# Reshaping a minibinder against the cell wall hydrolase SleB

The binder covers a mostly helical surface of *Thermoanaerobacterium* SleB, where leucine and phenylalanine side chains lie among acidic residues and neighboring loops. It is a 66-residue minibinder that meets this surface with helices 1 and 2. All structures and binding effects here are computed, so experiments might show otherwise.

Target sequence: MKKKLIDIKKHSFIIKADYDDVLLLAKLIQAEGEGEPMIGKVAVGAVVVNRVQNPNFPNTISEVIFEPGQFESVTNNRIFNIENIDEECMISALKALEGEDPTDGSLYFYNRHTATNDWIKSKKVNATIGKHNFIA

Starting binder: QTQQEFLDPSAQNLIDNYRYTKRKRRENPEEAEKYDRQLAFPERLLEKFIERDPEYRPIIEGVIAE

Here is the predicted structure of the unmutated complex.
Amino acid sequence: MKKKLIDIKKHSFIIKADYDDVLLLAKLIQAEGEGEPMIGKVAVGAVVVNRVQNPNFPNTISEVIFEPGQFESVTNNRIFNIENIDEECMISALKALEGEDPTDGSLYFYNRHTATNDWIKSKKVNATIGKHNFIA
Amino acid sequence: QTQQEFLDPSAQNLIDNYRYTKRKRRENPEEAEKYDRQLAFPERLLEKFIERDPEYRPIIEGVIAE
């Protein structure tokens, strides 16, 4: 178990995050990014990190993730069904926390196959990665 | 408006998610061990909210004790 744990002290995070913040971000990535390539998983994580850095959003990972109405996997409680976090999702969380951002500073994403909100679908898309469009 | 309406809505959302899983545990006693594993992490997150804002302590301790 411990040899599979990522030593967060060896990483240079761009926001304040303890180990539970890393786990929470990884769980969100796994729930929202199921079936997505690594770059798409990093992108989901990057949106959370971008929000933490933005003064118009809460400034902790926990508050951003649990902000009401922001993540479907929180609304439907799927995030806490995850007992075993995939290694790829842990790595993606760490990459996002280190500042990797394939979304060009995006603050939102939506599933381009299931989204029904015409207003959000009219916004300029910064990046399309897998099932997700990433917007400002 | 009550003072509770101005408390951190993220904390309330986490409480709601925690209570949902506790209800699933009560409804499915044969799977209690599964839900106890699922509850452990959100319990740690709730305790961190107390550390950041101690006024949540009585609310959160009551929720966990249920």
């Amino acid at each position: 178990m411990k040899k599979k744990l990522i030593d967060i002290k060896k990483h240079s995070f761009i926001i304040k995050a303890d180990y539970d913040d890393v786990l929470l971000l990884a769980k969100l990535i796994q729930a929202e990014g199921e079936g997505e390539p690594m770059i798409g998983k990093v992108a989901v994580g990057a949106v959370v990190v971008n929000r933490v850095q933005n003064p118009n959003f809460p400034n902790t990972i926990s508050e951003v993730i649990f902000e009401p109405g922001q993540f479907e996997s929180v609304t439907n409680n799927r995030i806490f069904n995850i007992e075993n976090i995939d290694e790829e999702c842990m790595i993606s969380a760490l990459k996002a926390l280190e500042g990797e951002d394939p979304t060009d500073g995006s603050l939102y994403f939506y599933n381009r196959h299931t989204a029904t909100n015409d207003w959000i679908k009219s916004k300029k898309v910064n990046a399309t990665i897998g099932k997700h469009n990433f917007i400002a | 408006q009550t003072q509770q309406e101005f408390l951190d809505p993220s904390a309330q959302n986490l409480i709601d998610n925690y209570r949902y899983t506790k209800r699933k545990r009560r409804e499915n006693p044969e799977e209690a061990e599964k839900y106890d594993r699922q509850l452990a992490f959100p319990e740690r997150l709730l305790e961190k909210f107390i550390e950041r804002d101690p006024e949540y302590r009585p609310i959160i301790e009551g929720v966990i004790a249920e």

Each round alters the current lead, initially the starting binder, and changes carry forward only where stated. Residues belong to the binder unless marked as the target's.

## Round 1

Q: S10 hydrogen-bonds to the backbone of target E63 and E67, while K48 forms salt bridges with target D18 and D20. Would S10L/K48Q be a step backward?

A: Yes, predicted binding worsens sharply, and the variant cannot be placed reliably. Crowding by leucine, loss of lysine's charge, or both could be responsible.

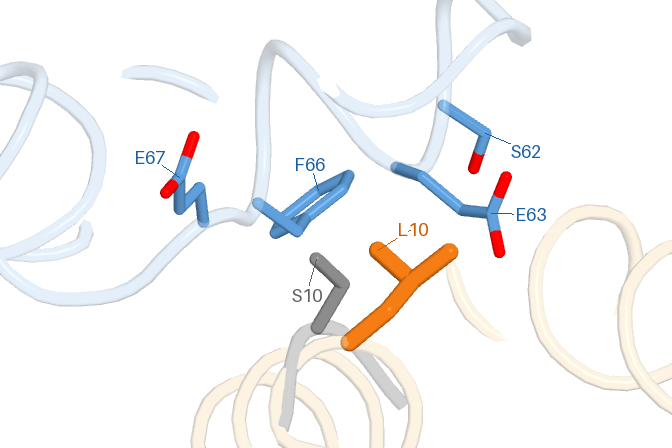
S10L overlaid on the earlier pose, with the old side chain gray, the new one orange, and target S62, E63, F66 and E67 blue. The close-ups each come from a single predicted structure, whose polar contacts are dashed; some don't hold up in repeat predictions, and the text doesn't count them.

## Round 2

Q: Y20 in helix 1 rests against target N77, and I50 in helix 2 has no lasting target contact. Does Y20W/I50K help or hurt?

A: It hurts in the model. W20 still touches target N77, but R52 loses its hydrogen bond to target T60. The contacts do not reveal which change is to blame.

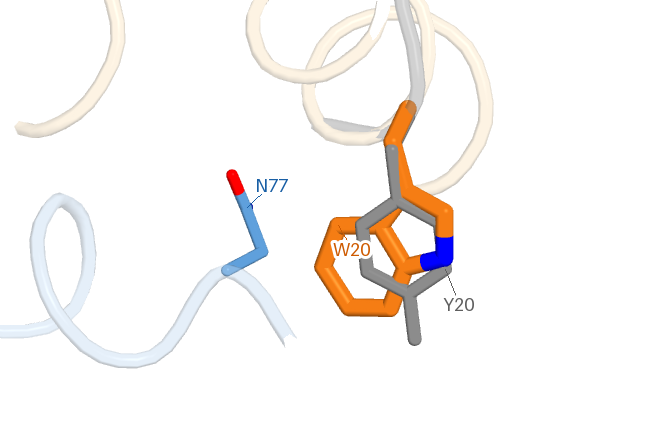
Y20W beside target N77.

## Round 3

Q: In helix 2, R44 pairs with target D20, and K48 with target D18 and D20. Does R44I/K48M strengthen binding?

A: No, predicted binding gets much weaker, and no convincing bound arrangement emerges. Hydrophobic replacements cannot form salt bridges, probably leaving this acidic patch without partners.

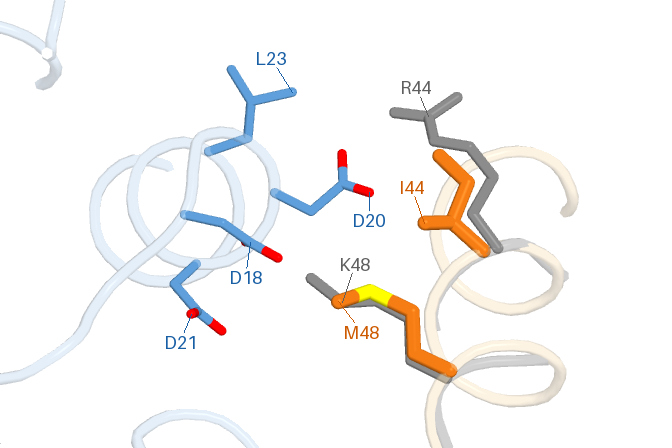
R44I/K48M overlaid on the earlier pose, near target D18, D20, D21 and L23.

## Round 4

Q: N13 hydrogen-bonds to the backbone of target F66, and F41 lies against target D20, L23, L24 and K27. How does N13D/F41L fare against the current lead?

A: It is predicted to fare worse. L41 keeps those neighbors, but D13 loses the hydrogen bond, and S10 loses its bond to target E67. Aspartate's charged side chain cannot donate a hydrogen bond and leucine fills less space, so either change may contribute.

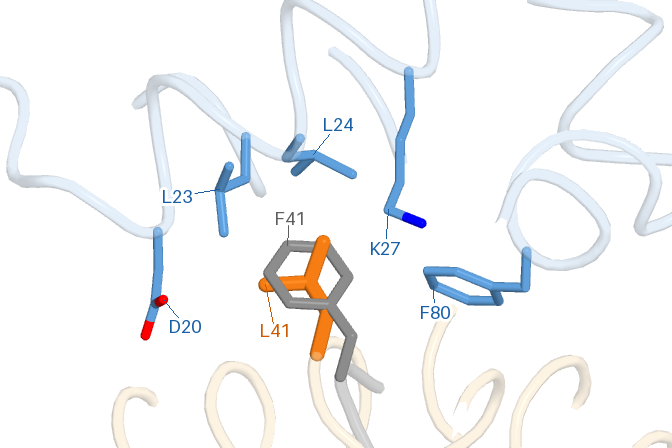
F41L among target D20, L23, L24, K27 and F80.

## Round 5

Q: Besides bonding to the target backbone, S10 in helix 1 nestles against target E63 and F66. Is S10A expected to enhance or reduce affinity?

A: It is expected to do neither. A10 keeps the packing without the hydrogen bonds, suggesting that small size matters more here than the hydroxyl.

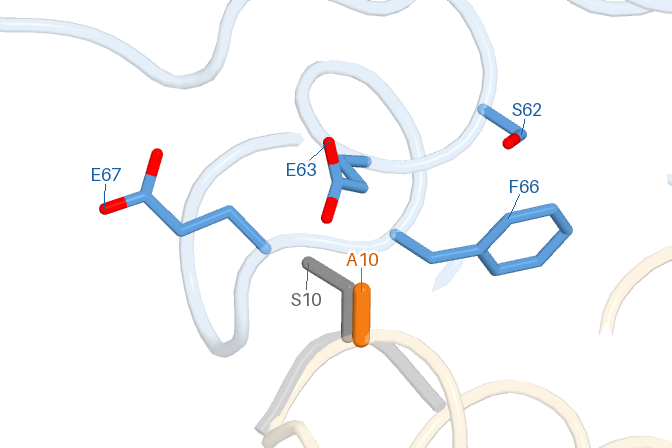
S10A beside target S62, E63, F66 and E67.

## Round 6

Q: In helix 2, R37 forms a salt bridge with target E83, and Q38 hydrogen-bonds to that residue and touches target N81. Would R37K/Q38N be a step backward?

A: Yes, modelled binding worsens. K37 has no steady partner, while N38 touches target F80 and N81 and bonds to the former's backbone. Both shorter side chains lose target E83, which may account for the decline.

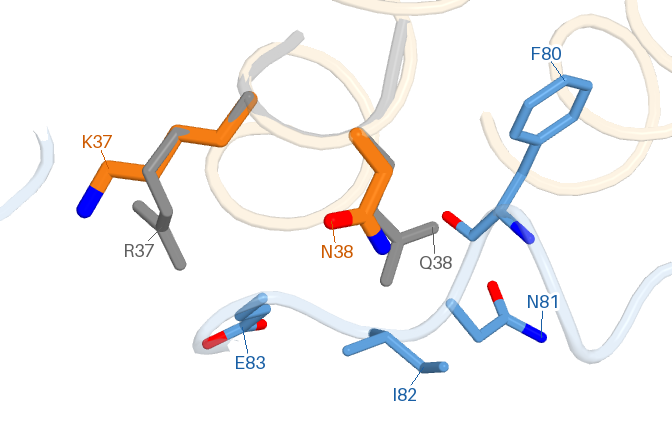
R37K/Q38N near target F80, N81, I82 and E83.

## Round 7

Q: F41 in helix 2 covers target L23 and L24, along with target D20 and K27. Does F41R help or hurt?

A: It hurts badly in the prediction, which finds no dependable binding position. Arginine likely puts a charge against leucines, and near a target lysine, where a nonpolar ring fits better.

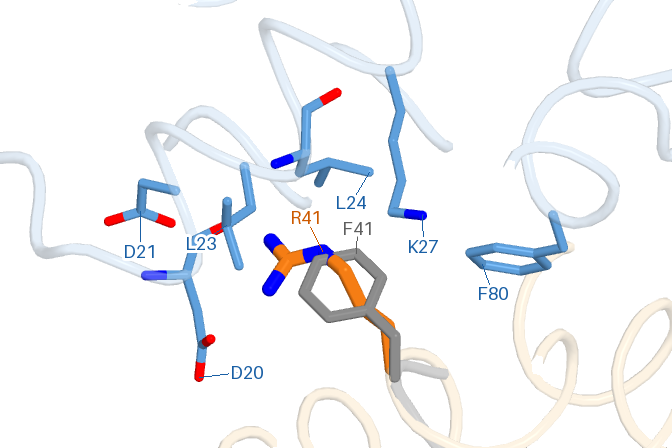
F41R overlaid on the earlier pose, near target D20, L23, L24, K27 and F80.

## Round 8

Q: L45 in helix 2 sits among target L24, F66 and F80. Does L45N strengthen binding?

A: No, computed binding gets far weaker, and the binder's placement becomes uncertain. Burying a polar amide in this hydrophobic cluster probably costs hydration and returns little packing.

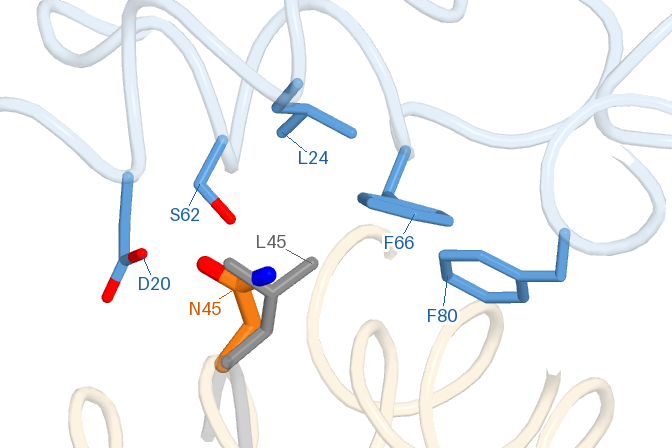
L45N overlaid on the earlier pose, near target L24, F66 and F80.

## Round 9

Q: In helix 1, F6 has no steady target contact, while N13 touches target F66 and P68. How does F6K/N13T fare against the current lead?

A: It is predicted to fare better, and both changes carry forward. K6 finds no steady partner, T13 keeps the backbone bond to target F66 but leaves target P68, and N17 gains a bond to the backbone of target V74. Helix 1 may sit better, though neither change can be credited alone.

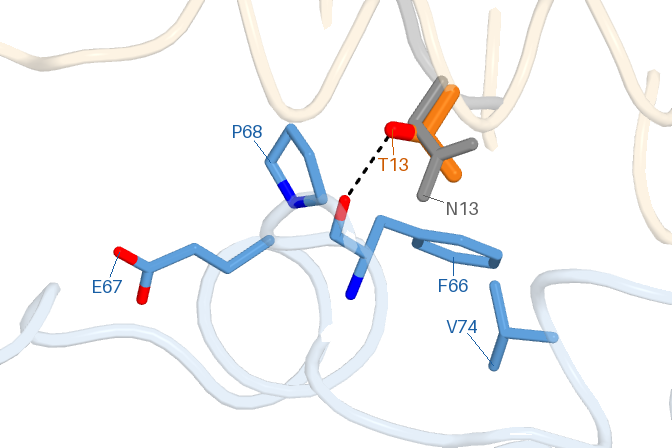
N13T near target F66, E67, P68 and V74.

## Round 10

Q: Y20 touches target N77, and P42 in helix 2 touches target F80. Is Y20E/P42M expected to enhance or reduce affinity?

A: It is expected to enhance it greatly, and both changes are kept. Each new residue retains its predecessor's partner, while Q38 engages target F80 and K48 trades target D20 for target D21. Replacing proline may regularize the helix and improve hydrophobic packing, but Y20E's share cannot be separated.

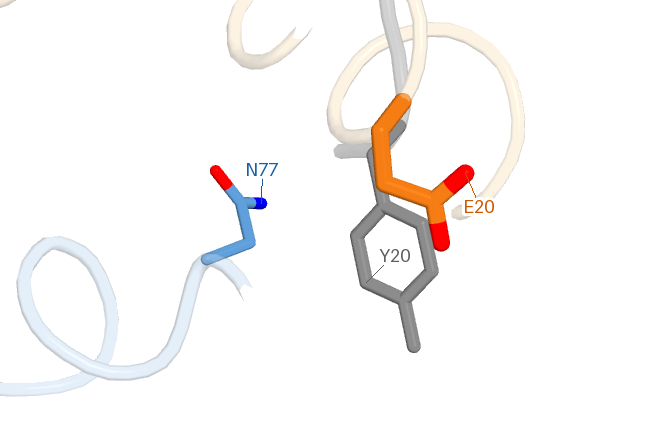
Y20E beside target N77.

## Round 11

Q: P9 in helix 1 leans on target P68. Would P9A be a step backward?

A: No, it is a predicted step forward and joins the current lead. A9 keeps that contact, while K6 gains a backbone bond to target N56 and packing against target F57 and P58. D8 also escapes the like charge of target E63. Removing proline plausibly lets the helix settle against the target loop.

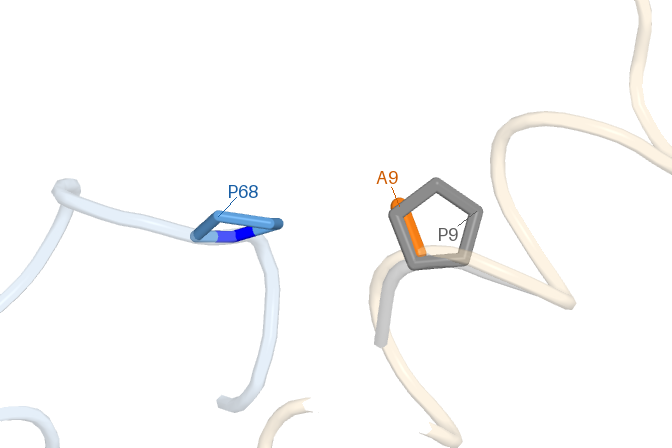
P9A beside target P68.

## Round 12

Q: K6 now bonds to the backbone of target P55 and N56, while A40 in helix 2 lacks a steady partner. Does K6R/A40E help or hurt?

A: Neither, in the model. R6 preserves those bonds and E40 makes no lasting contact. Either long, basic side chain seems to suit the loop.

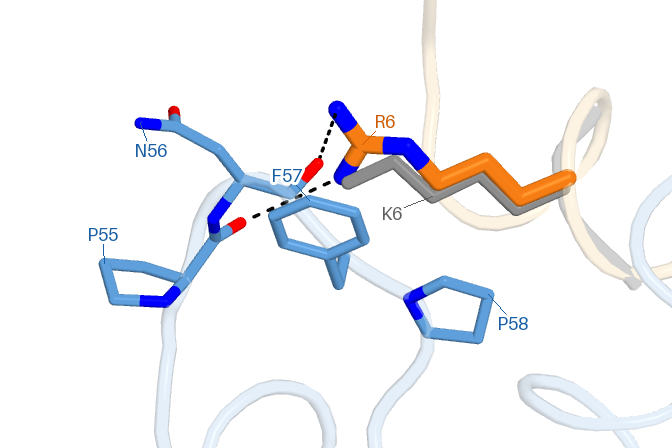
K6R beside target P55, N56, F57 and P58.

## Round 13

Q: A9 touches target P68, and T13 bonds to target F66. Does restoring the original residues with A9P/T13N strengthen binding?

A: No, predicted binding gets weaker. N13 keeps the bond, but K6 loses target N56, F57 and P58, and D8 again approaches target E63. This mirrors round 11, pointing to proline as a likely cause.

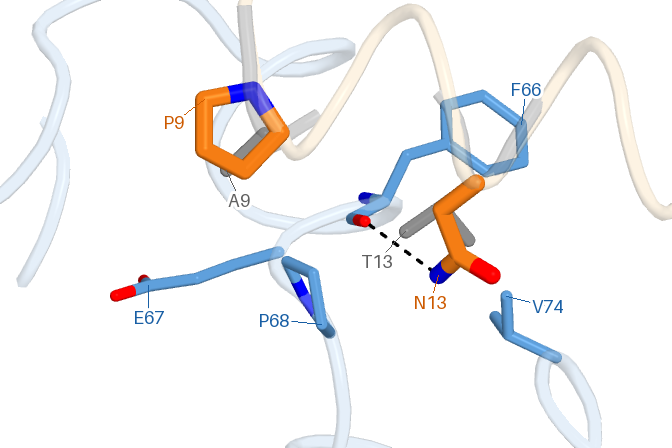
A9P/T13N near target F66, E67, P68 and V74.

## Round 14

Q: R37 still pairs with target E83. How does R37K alone fare against the current lead?

A: About equally, by prediction. The salt bridge disappears and K34 touches target E83 instead. The bridge thus seems dispensable, which casts suspicion on Q38N in round 6, although the lead was different then.

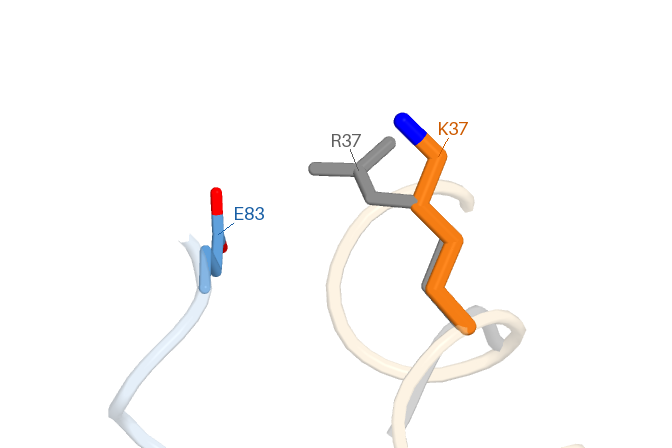
R37K near target E83.

## Round 15

Q: L14 in helix 1 contacts target F66 and F80. Is L14I expected to enhance or reduce affinity?

A: Neither is expected. I14 keeps target F66, but it and L45 lose target F80. New contacts, from Q3 to target F57 and from R52 to target T60, may compensate.

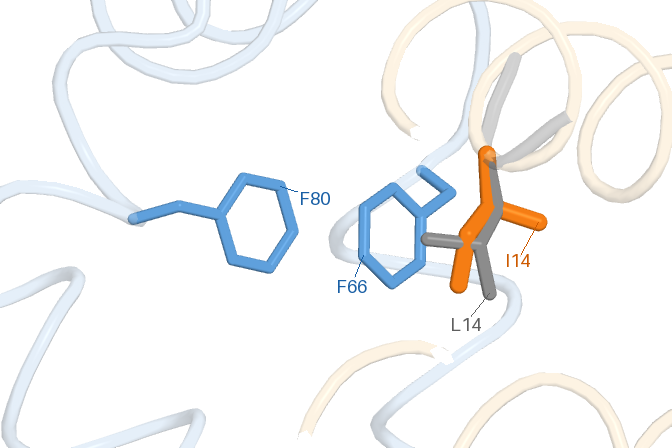
L14I beside target F66 and F80.

## Round 16

Q: K6 lies along target P55 to P58, and A9 meets target P68. Would K6R/A9E be a step backward?

A: No, the prediction is more like standing still. R6 holds target N56 and P58, and E9 still meets target P68. Position 9 may be exposed enough to accept a charge.

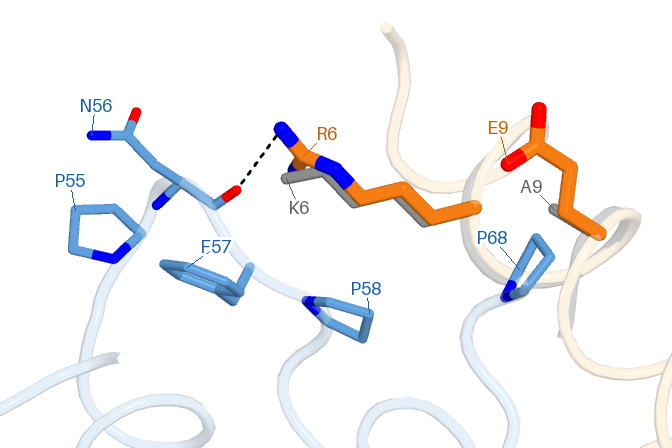
K6R/A9E near target P55, N56, F57, P58 and P68.

## Round 17

Q: A9 touches target P68, while R52 in helix 2 hydrogen-bonds to target N59 and pairs with target E63. Does A9V/R52K help or hurt?

A: Neither, as computed. Both replacements keep these contacts, and K52 also touches target T60. Lysine apparently supplies what arginine does here, a positive charge and a hydrogen-bond donor.

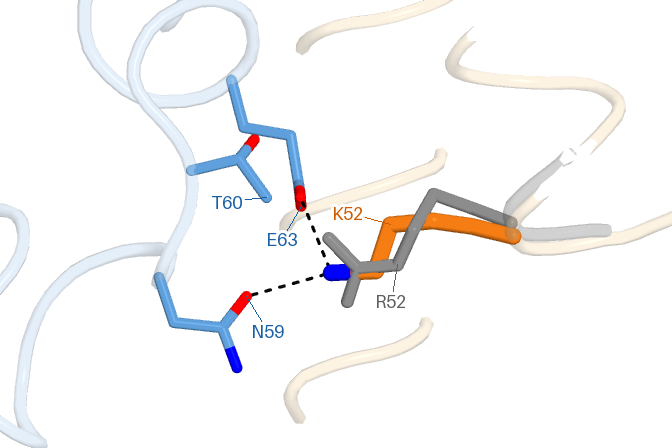
R52K near target N59, T60 and E63.

## What this target wants

The best design is the lead from round 11, F6K/P9A/N13T/Y20E/P42M, which is predicted to bind far better than the start.

Final sequence: QTQQEKLDASAQTLIDNYRETKRKRRENPEEAEKYDRQLAFMERLLEKFIERDPEYRPIIEGVIAE

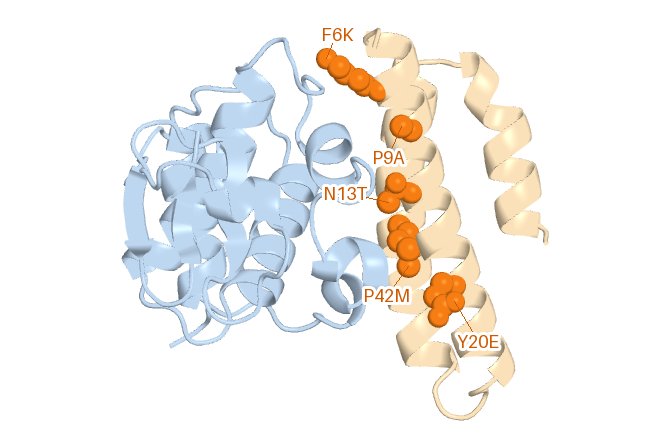
The final complex, with the target pale blue, the binder pale orange, and side chains that differ from the start as orange spheres.

The predictions favor a hydrophobic center, with L14, F41, M42 and L45 covering target L23, L24, F66 and F80. A charge at 41 or a polar group at 45 appears especially costly. Beside this center, they favor basic residues at 44 and 48, facing target D18, D20 and D21, although neither position is tested alone.

Along helix 1, they favor lysine or arginine at 6, a small residue at 10, and a neutral hydrogen-bond donor such as threonine at 13. Conservative swaps at 14, 37 and 52 appear tolerated. Proline is disfavored at 9, where alanine, glutamate and valine all seem acceptable. It is probably also worth avoiding at 42, though the predicted gain there belongs jointly to M42 and E20.